# Mutating a nanobody against a DUF721 domain-containing protein

The target is a DUF721 domain-containing protein from a Saprospirales bacterium.

Target sequence: MFHKKYNDRKISEVLDEFIQKNKRIQIHHELKLIQDAWKSEMGDMINGYTSKFFIKHGKLEITLTSAPLRAELSMSKPKVIKLLNEKIGYHIIKEIVLR

Starting nanobody, with each chain numbered sequentially: QVQLVQSGGGLVQAGGSLRLSCAASVRISDLQIMGWYRQAPGKQRELVADIFLSGLALYADSGKGRFTISRDNAKNTVYLQMNRLKPEDTAVYYCHATKEFSGGIAAWGQGTQVTVSS

Predicted complex (target, then binder):
Amino acid sequence: MFHKKYNDRKISEVLDEFIQKNKRIQIHHELKLIQDAWKSEMGDMINGYTSKFFIKHGKLEITLTSAPLRAELSMSKPKVIKLLNEKIGYHIIKEIVLR
Amino acid sequence: QVQLVQSGGGLVQAGGSLRLSCAASVRISDLQIMGWYRQAPGKQRELVADIFLSGLALYADSGKGRFTISRDNAKNTVYLQMNRLKPEDTAVYYCHATKEFSGGIAAWGQGTQVTVSS
Repeated sequence: MFHKKYNDRKISEVLDEFIQKNKRIQIHHELKLIQDAWKSEMGDMINGYTSKFFIKHGKLEITLTSAPLRAELSMSKPKVIKLLNEKIGYHIIKEIVLR
Repeated sequence: QVQLVQSGGGLVQAGGSLRLSCAASVRISDLQIMGWYRQAPGKQRELVADIFLSGLALYADSGKGRFTISRDNAKNTVYLQMNRLKPEDTAVYYCHATKEFSGGIAAWGQGTQVTVSS
């Protein structure tokens, strides 16, 4: 692409934008799967204390508004990881951080 | 198969107290969560309180500050102490148990009526 005077967009820039958009879509899809699994598997009380989800490179961060509940689930992280991945059907979650 | 046998309940004047009991057919140390739901006529069943194997107790807002859930592993029983009862607390109360953080309730009790008169 060698004509760029007032069009500064290279093919590589358009491809990068497409790739970043697809990454955001994939992350959004993964979060939806995780949130649906959490909602279905963790019960009403735990869901009532859950506010935010974030995932990056298989590290799932979950914000809980109850410190005692956060401590309780921290003791069961491997079981929670297994439960969520099995419900999702994919090994998306490698570790959980409870905030 | 987990079976839950409920006892307690009945008619009480507003401001009074009741204690509900829920005995399990298996050791409650094998049950991750036990607790109560309630259902008033014409309303959906709602969570009241849960107690975790660790002893952590969590309460819905409707009973917070008035209700206390506890467990007695030696008697294989979970209790719901309800104080300062209001007519709005009138409902059928159902004990429940869950074996794991699996999202599924493994057993329900048969229900016990609590009626609070004004």

All structures and binding effects here are computed rather than measured, and may be mistaken.

## K99→R and G104→K

Problem: I only have budget for mutants that improve binding. Does K99→R with G104→K in the nanobody qualify?

Solution: It qualifies; predicted binding goes up. These CDR3 mutations add net positive charge, but neither position holds a steady target contact before or after, so the contacts leave the gain unexplained. This mutant becomes the baseline, the design that further mutations build on.

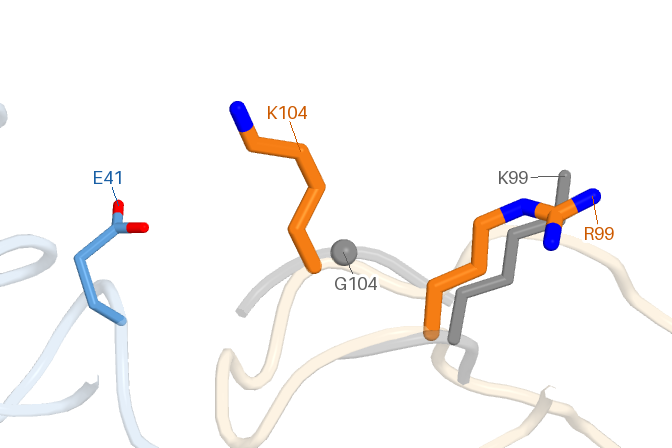
G104→K and K99→R with target E41, showing old side chains in gray, new ones in orange and target residues in blue. These views use one predicted model apiece and draw its polar contacts as dashes; the text goes by what most predictions agree on, which may be fewer bonds.

## L58→T and S102→G

Problem: Good or bad for binding: L58→T with S102→G?

Solution: Very bad, by prediction, so the baseline stays. In CDR2, L58 rests against target M45, Y49 and L69, while CDR3's S102 hydrogen-bonds to target E41 and touches L83. The mutant cannot be placed reliably. Shrinking the leucine, losing the serine hydroxyl, or both could be responsible.

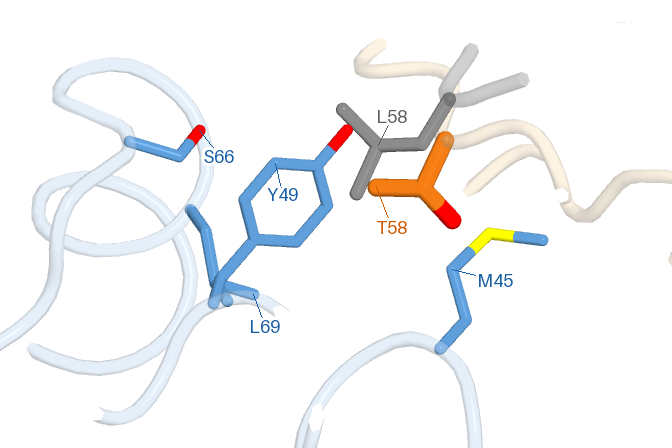
L58→T with target M45, Y49, S66 and L69.

## L56→M and F101→L

Problem: If L56→M and F101→L were adopted, would they be worth keeping?

Solution: Not especially; predicted binding barely changes, and neither is kept. In CDR2, M56 retains leucine's contacts with target P68 and E72 and adds L69, which binder F52 releases. The smaller L101 keeps target L73 but loses S76, and binder Y59 gains a backbone hydrogen bond to target Y49. The gains and losses may cancel.

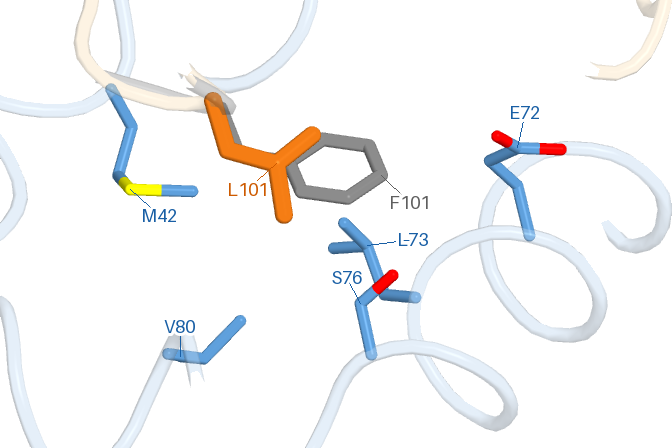
F101→L with target M42, L73 and S76.

## L56→G and L58→E

Problem: Does L56→G with L58→E weaken or strengthen binding?

Solution: It weakens predicted binding, and the baseline stands. G56 loses target E72 and only grazes P68. E58 keeps target Y49 but trades the hydrophobic M45 and L69 for a hydrogen bond to S66. The nanobody shifts, engaging its I33 and D50 while its framework Y37 and L47 let go. The leucines may help hold the original orientation.

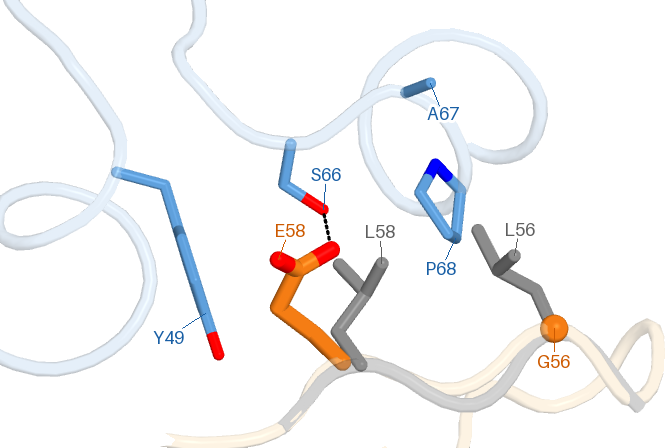
L58→E and L56→G with target Y49, S66 and P68, the old binder overlaid on the new pose.

## Y59→D and F101→L

Problem: I'm tempted to drop Y59→D with F101→L from the panel. Would I miss a better binder?

Solution: Yes, keep it; it is predicted to bind better and becomes the baseline. In CDR2, Y59 only brushes target M45 and Y49, whereas D59 makes a backbone hydrogen bond to Y49. L101 keeps target L73 and exchanges polar S76 for M42, a natural partner for leucine. F101→L brings no gain alongside L56→M, so the accompanying mutation seems to matter.

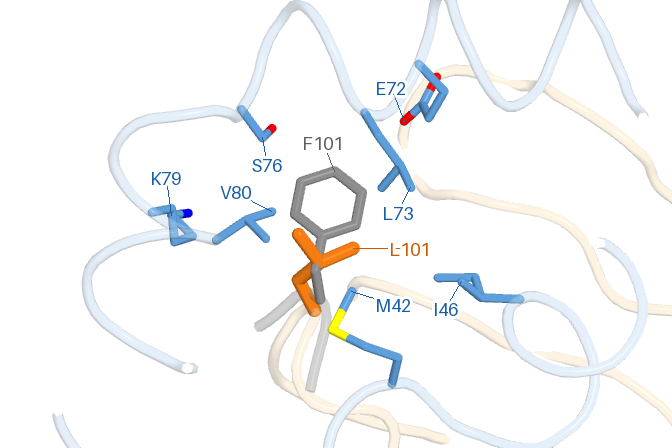
F101→L with target M42, I46, L73 and S76.

## L101→F and G103→S

Problem: I can only afford mutants that improve binding. Does L101→F with G103→S qualify?

Solution: It doesn't; modelled binding goes down, and neither mutation stays. F101 holds target L73 but swaps M42 for I46. S103 preserves glycine's backbone hydrogen bond with target E41 and adds one to the S40 backbone. These contacts do not explain the decline.

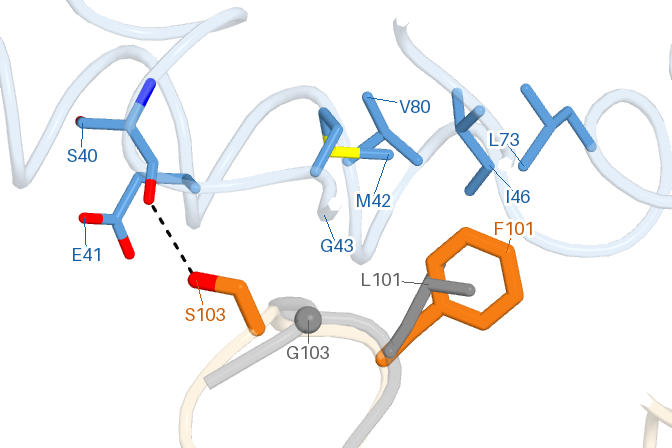
L101→F and G103→S with target S40, E41, M42, I46 and L73.

## L101→H and G103→R

Problem: Is L101→H with G103→R good or bad for binding?

Solution: Bad, with a large predicted loss, so the baseline is unchanged. L101 lies against target M42 and L73, and G103 pairs with the target's E41 backbone, but the mutant has no dependable pose. Polar histidine may suit that hydrophobic patch poorly, though arginine's effect cannot be separated.

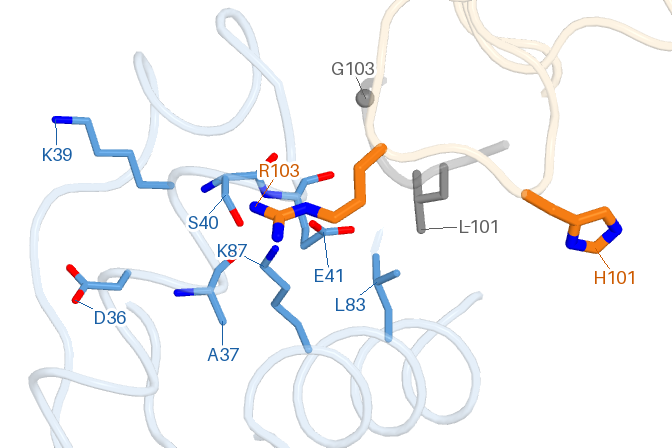
G103→R and L101→H overlaid on the baseline pose, with target K39, S40, E41 and L83.

## F52→R and S54→M

Problem: Would F52→R and S54→M be worth keeping for binding purposes?

Solution: No, predicted binding declines sharply, and both are discarded. In CDR2, F52 covers target I46 and E72, and S54 hydrogen-bonds to that glutamate. No trustworthy complex emerges for the mutant. Arginine would bring charge beside a hydrophobic residue, and methionine cannot donate serine's hydrogen bond.

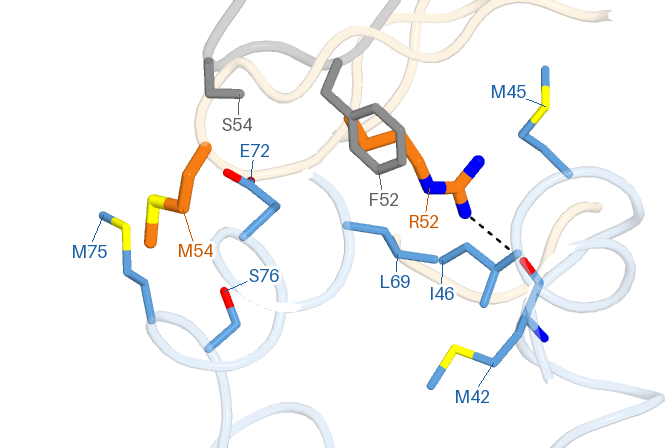
F52→R and S54→M with target I46, L69 and E72.

## L58→Y and G103→H

Problem: Do L58→Y and G103→H weaken or strengthen binding?

Solution: They greatly weaken it in the prediction, so the baseline holds. L58 fits against target M45, Y49 and L69, and G103 bonds to the target's E41 backbone. With rings at both positions, the nanobody's placement is uncertain. Crowding at either site is plausible.

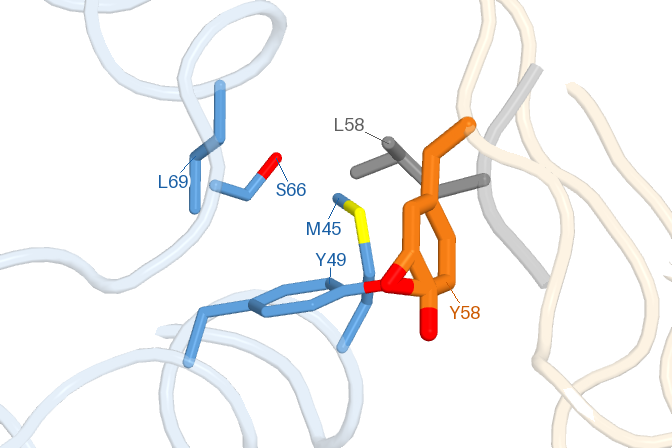
L58→Y with target M45, Y49, S66 and L69.

## D59→Y and G103→S

Problem: If I drop D59→Y with G103→S, am I missing a better binder?

Solution: No, drop it; computed binding declines. Y59 loses the backbone hydrogen bond to target Y49 and only skims that residue and M45. S103 again keeps the bond to target E41 and adds one to S40. Both S103 mutants fare worse, although neither isolates the serine.

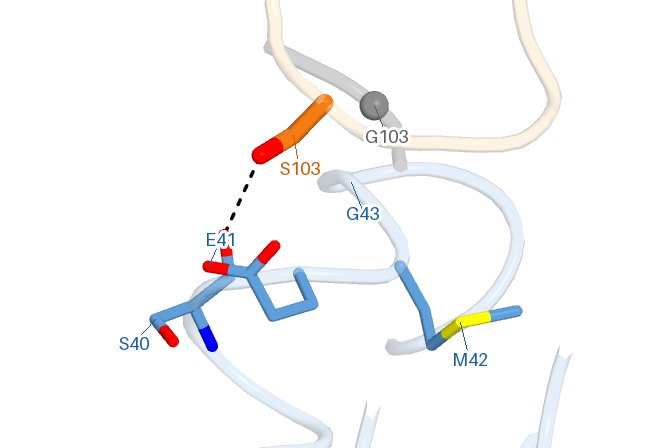
G103→S with target S40, E41, M42 and G43.

## G103→K and I105→G

Problem: My budget covers only improved binders. Does G103→K with I105→G qualify?

Solution: It does; predicted binding rises, and both join the baseline. K103 keeps the backbone bond with target E41, lies along S40, M42 and G43, and hydrogen-bonds to the K39 backbone. Binder S102 gains hydrogen bonds to target E41, and binder F52 regains target L69. Lysine's flexible chain may suit this helix end. Position 105 has no steady contact either way, but glycine there could help the loop settle.

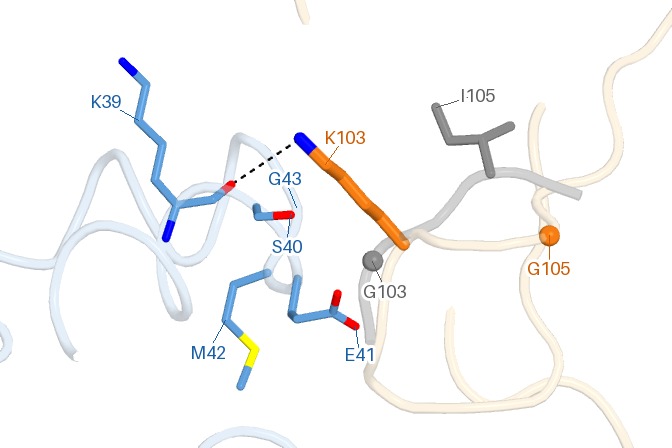
G103→K and I105→G with target K39 through G43.

## F52→L and L101→T

Problem: Good or bad for binding: F52→L with L101→T?

Solution: Bad; expected binding falls steeply, and neither is retained. In the baseline, F52 spans target I46, L69 and E72, and L101 meets target L73. The mutant finds no convincing pose. Both replacements are smaller and threonine is more polar, so lost hydrophobic packing is a likely cause.

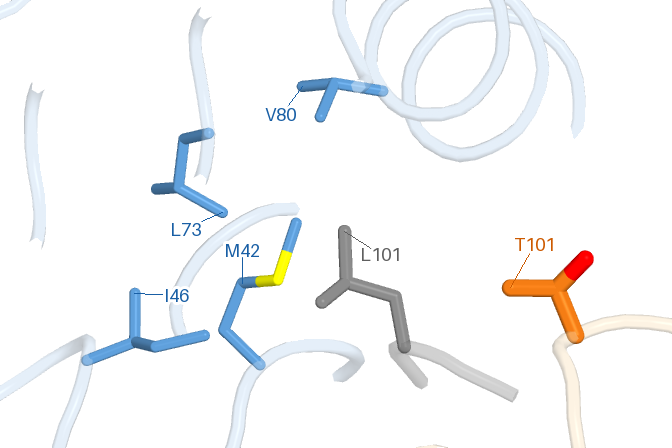
L101→T overlaid on the baseline pose, with target M42, I46, L73 and V80.

## Q32→R and E100→G

Problem: If Q32→R and E100→G were adopted, would they earn their place?

Solution: Yes, predicted binding improves, making this the baseline. In CDR1, Q32 scarcely reaches target E72, whereas R32 forms a salt bridge with it and hydrogen-bonds to target S76, despite the like charge of target K79 nearby. Position 100 has no lasting contact before or after. The salt bridge probably helps, but removing glutamate's negative charge may also contribute.

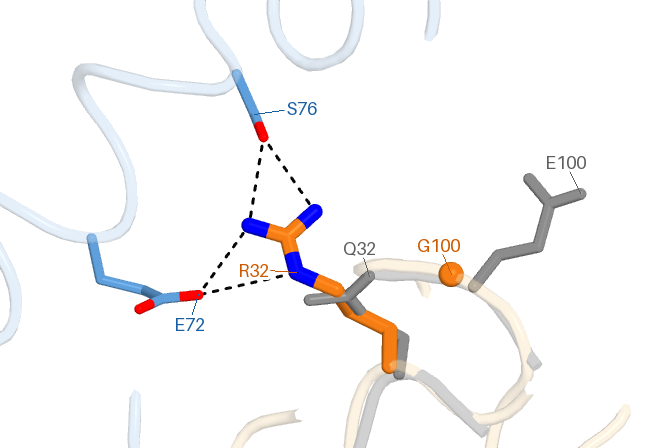
Q32→R and E100→G with target E72 and S76.

## F52→M and L56→Y

Problem: Does F52→M with L56→Y weaken or strengthen binding?

Solution: It weakens modelled binding severely, so the baseline remains. M52 keeps target E72 but loses I46 and L69. Y56 retains target P68 and E72 and adds A71. That addition apparently cannot replace the hydrophobic packing of phenylalanine, and tyrosine may carry its own cost.

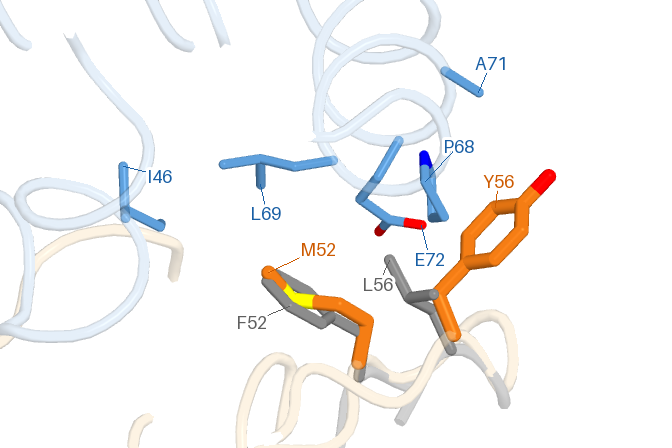
F52→M and L56→Y with target I46, P68, L69, A71 and E72.

## F52→I and S102→D

Problem: I'm inclined to cut F52→I with S102→D. Would I lose a better binder?

Solution: No, cut it; predicted binding is far weaker. The baseline sets F52 against target I46, L69 and E72, and S102 against target E41 and L83, while the mutant's pose is unresolved. Branched isoleucine may not substitute for a flat ring, and aspartate could repel the glutamate that serine hydrogen-bonds to.

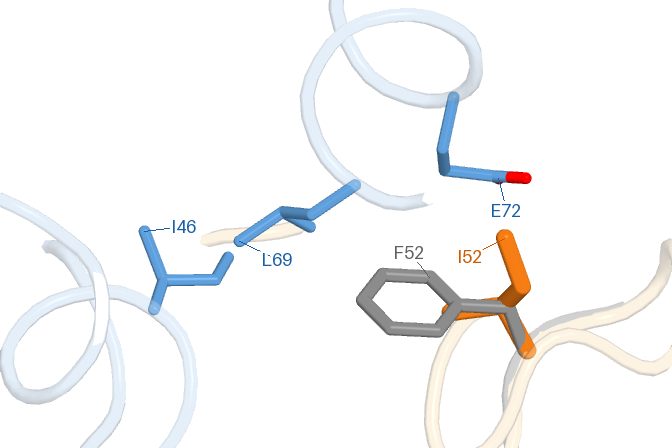
F52→I overlaid on the baseline pose, with target I46, L69 and E72.

## L56→S and D59→Y

Problem: I can fund only gains in binding. Does L56→S with D59→Y qualify?

Solution: It doesn't; predicted binding drops a long way, and the baseline stays. S56 only grazes target P68 and E72, which leucine covers. Binder Y37 loses target D44 and binder F52 loses target I46, though binder K104 gains a salt bridge to target E41. Here Y59 makes the backbone bond to target Y49 while D59 hardly touches it, so that bond does not require aspartate.

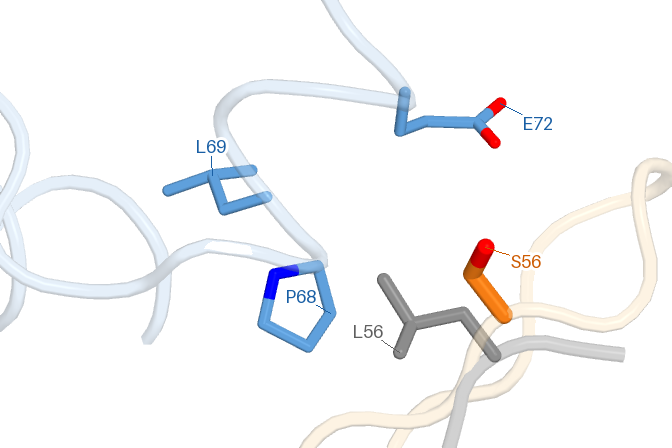
L56→S with target P68, L69 and E72.

## F52→W and S54→A

Problem: Good or bad for binding: F52→W with S54→A?

Solution: Very bad, according to the prediction, and neither is kept. F52 fits against target I46, L69 and E72, and S54 hydrogen-bonds to that glutamate, but the mutant has no reliable placement. Tryptophan may be too bulky, and alanine lacks the bonding hydroxyl.

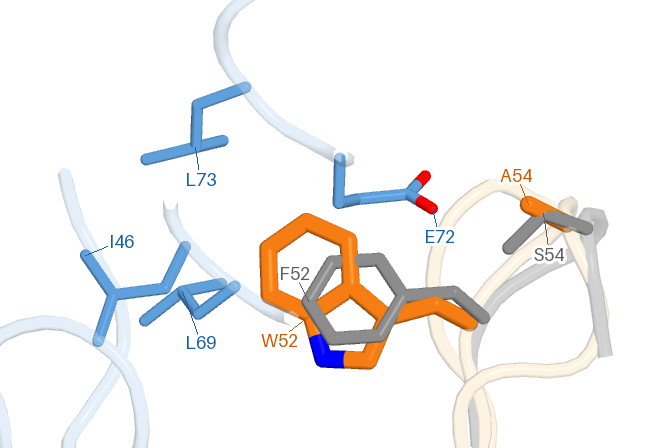
F52→W and S54→A overlaid on the baseline pose, with target I46, L69, E72 and L73.

## The final design and what the target wants

The best design carries Q32→R, Y59→D, K99→R, E100→G, F101→L, G103→K, G104→K and I105→G. It is predicted to bind far better than the start, with a confidently modelled interface.

Final sequence: QVQLVQSGGGLVQAGGSLRLSCAASVRISDLRIMGWYRQAPGKQRELVADIFLSGLALDADSGKGRFTISRDNAKNTVYLQMNRLKPEDTAVYYCHATRGLSKKGAAWGQGTQVTVSS

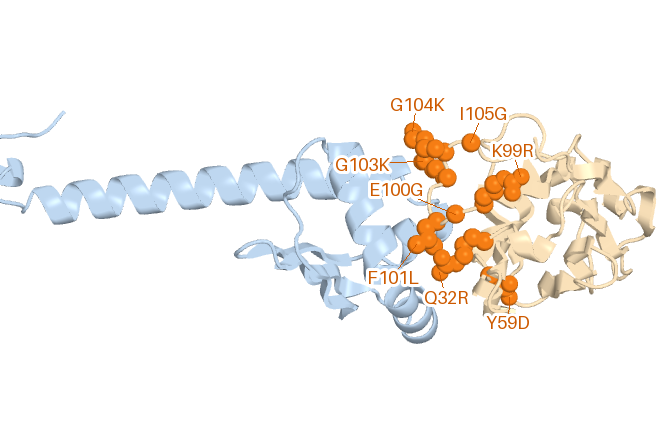
The final complex, with the target pale blue, the binder pale orange and the mutated side chains as orange spheres.

The predictions favor hydrophobic side chains against the target's helices: binder F52 on target I46 and L69, L56 on P68, L58 on M45, Y49 and L69, and L101 on L73. Framework Y37 and L47 extend the interface to target D44 and M45.

Around this core, they favor hydrogen-bond donors and positive charge. Binder R32 and S54 engage target E72, binder S102 bonds to target E41, and binder K103, introduced together with G105, lies along target S40 to G43 while preserving the backbone pairing.

They disfavor mutants that replace F52 or L58, shrink L56, make position 101 polar, or remove the hydroxyl from S54 or S102. Mutants with serine, arginine or histidine at 103 also fare worse. Because all mutations come in pairs, these preferences for individual positions remain inferences.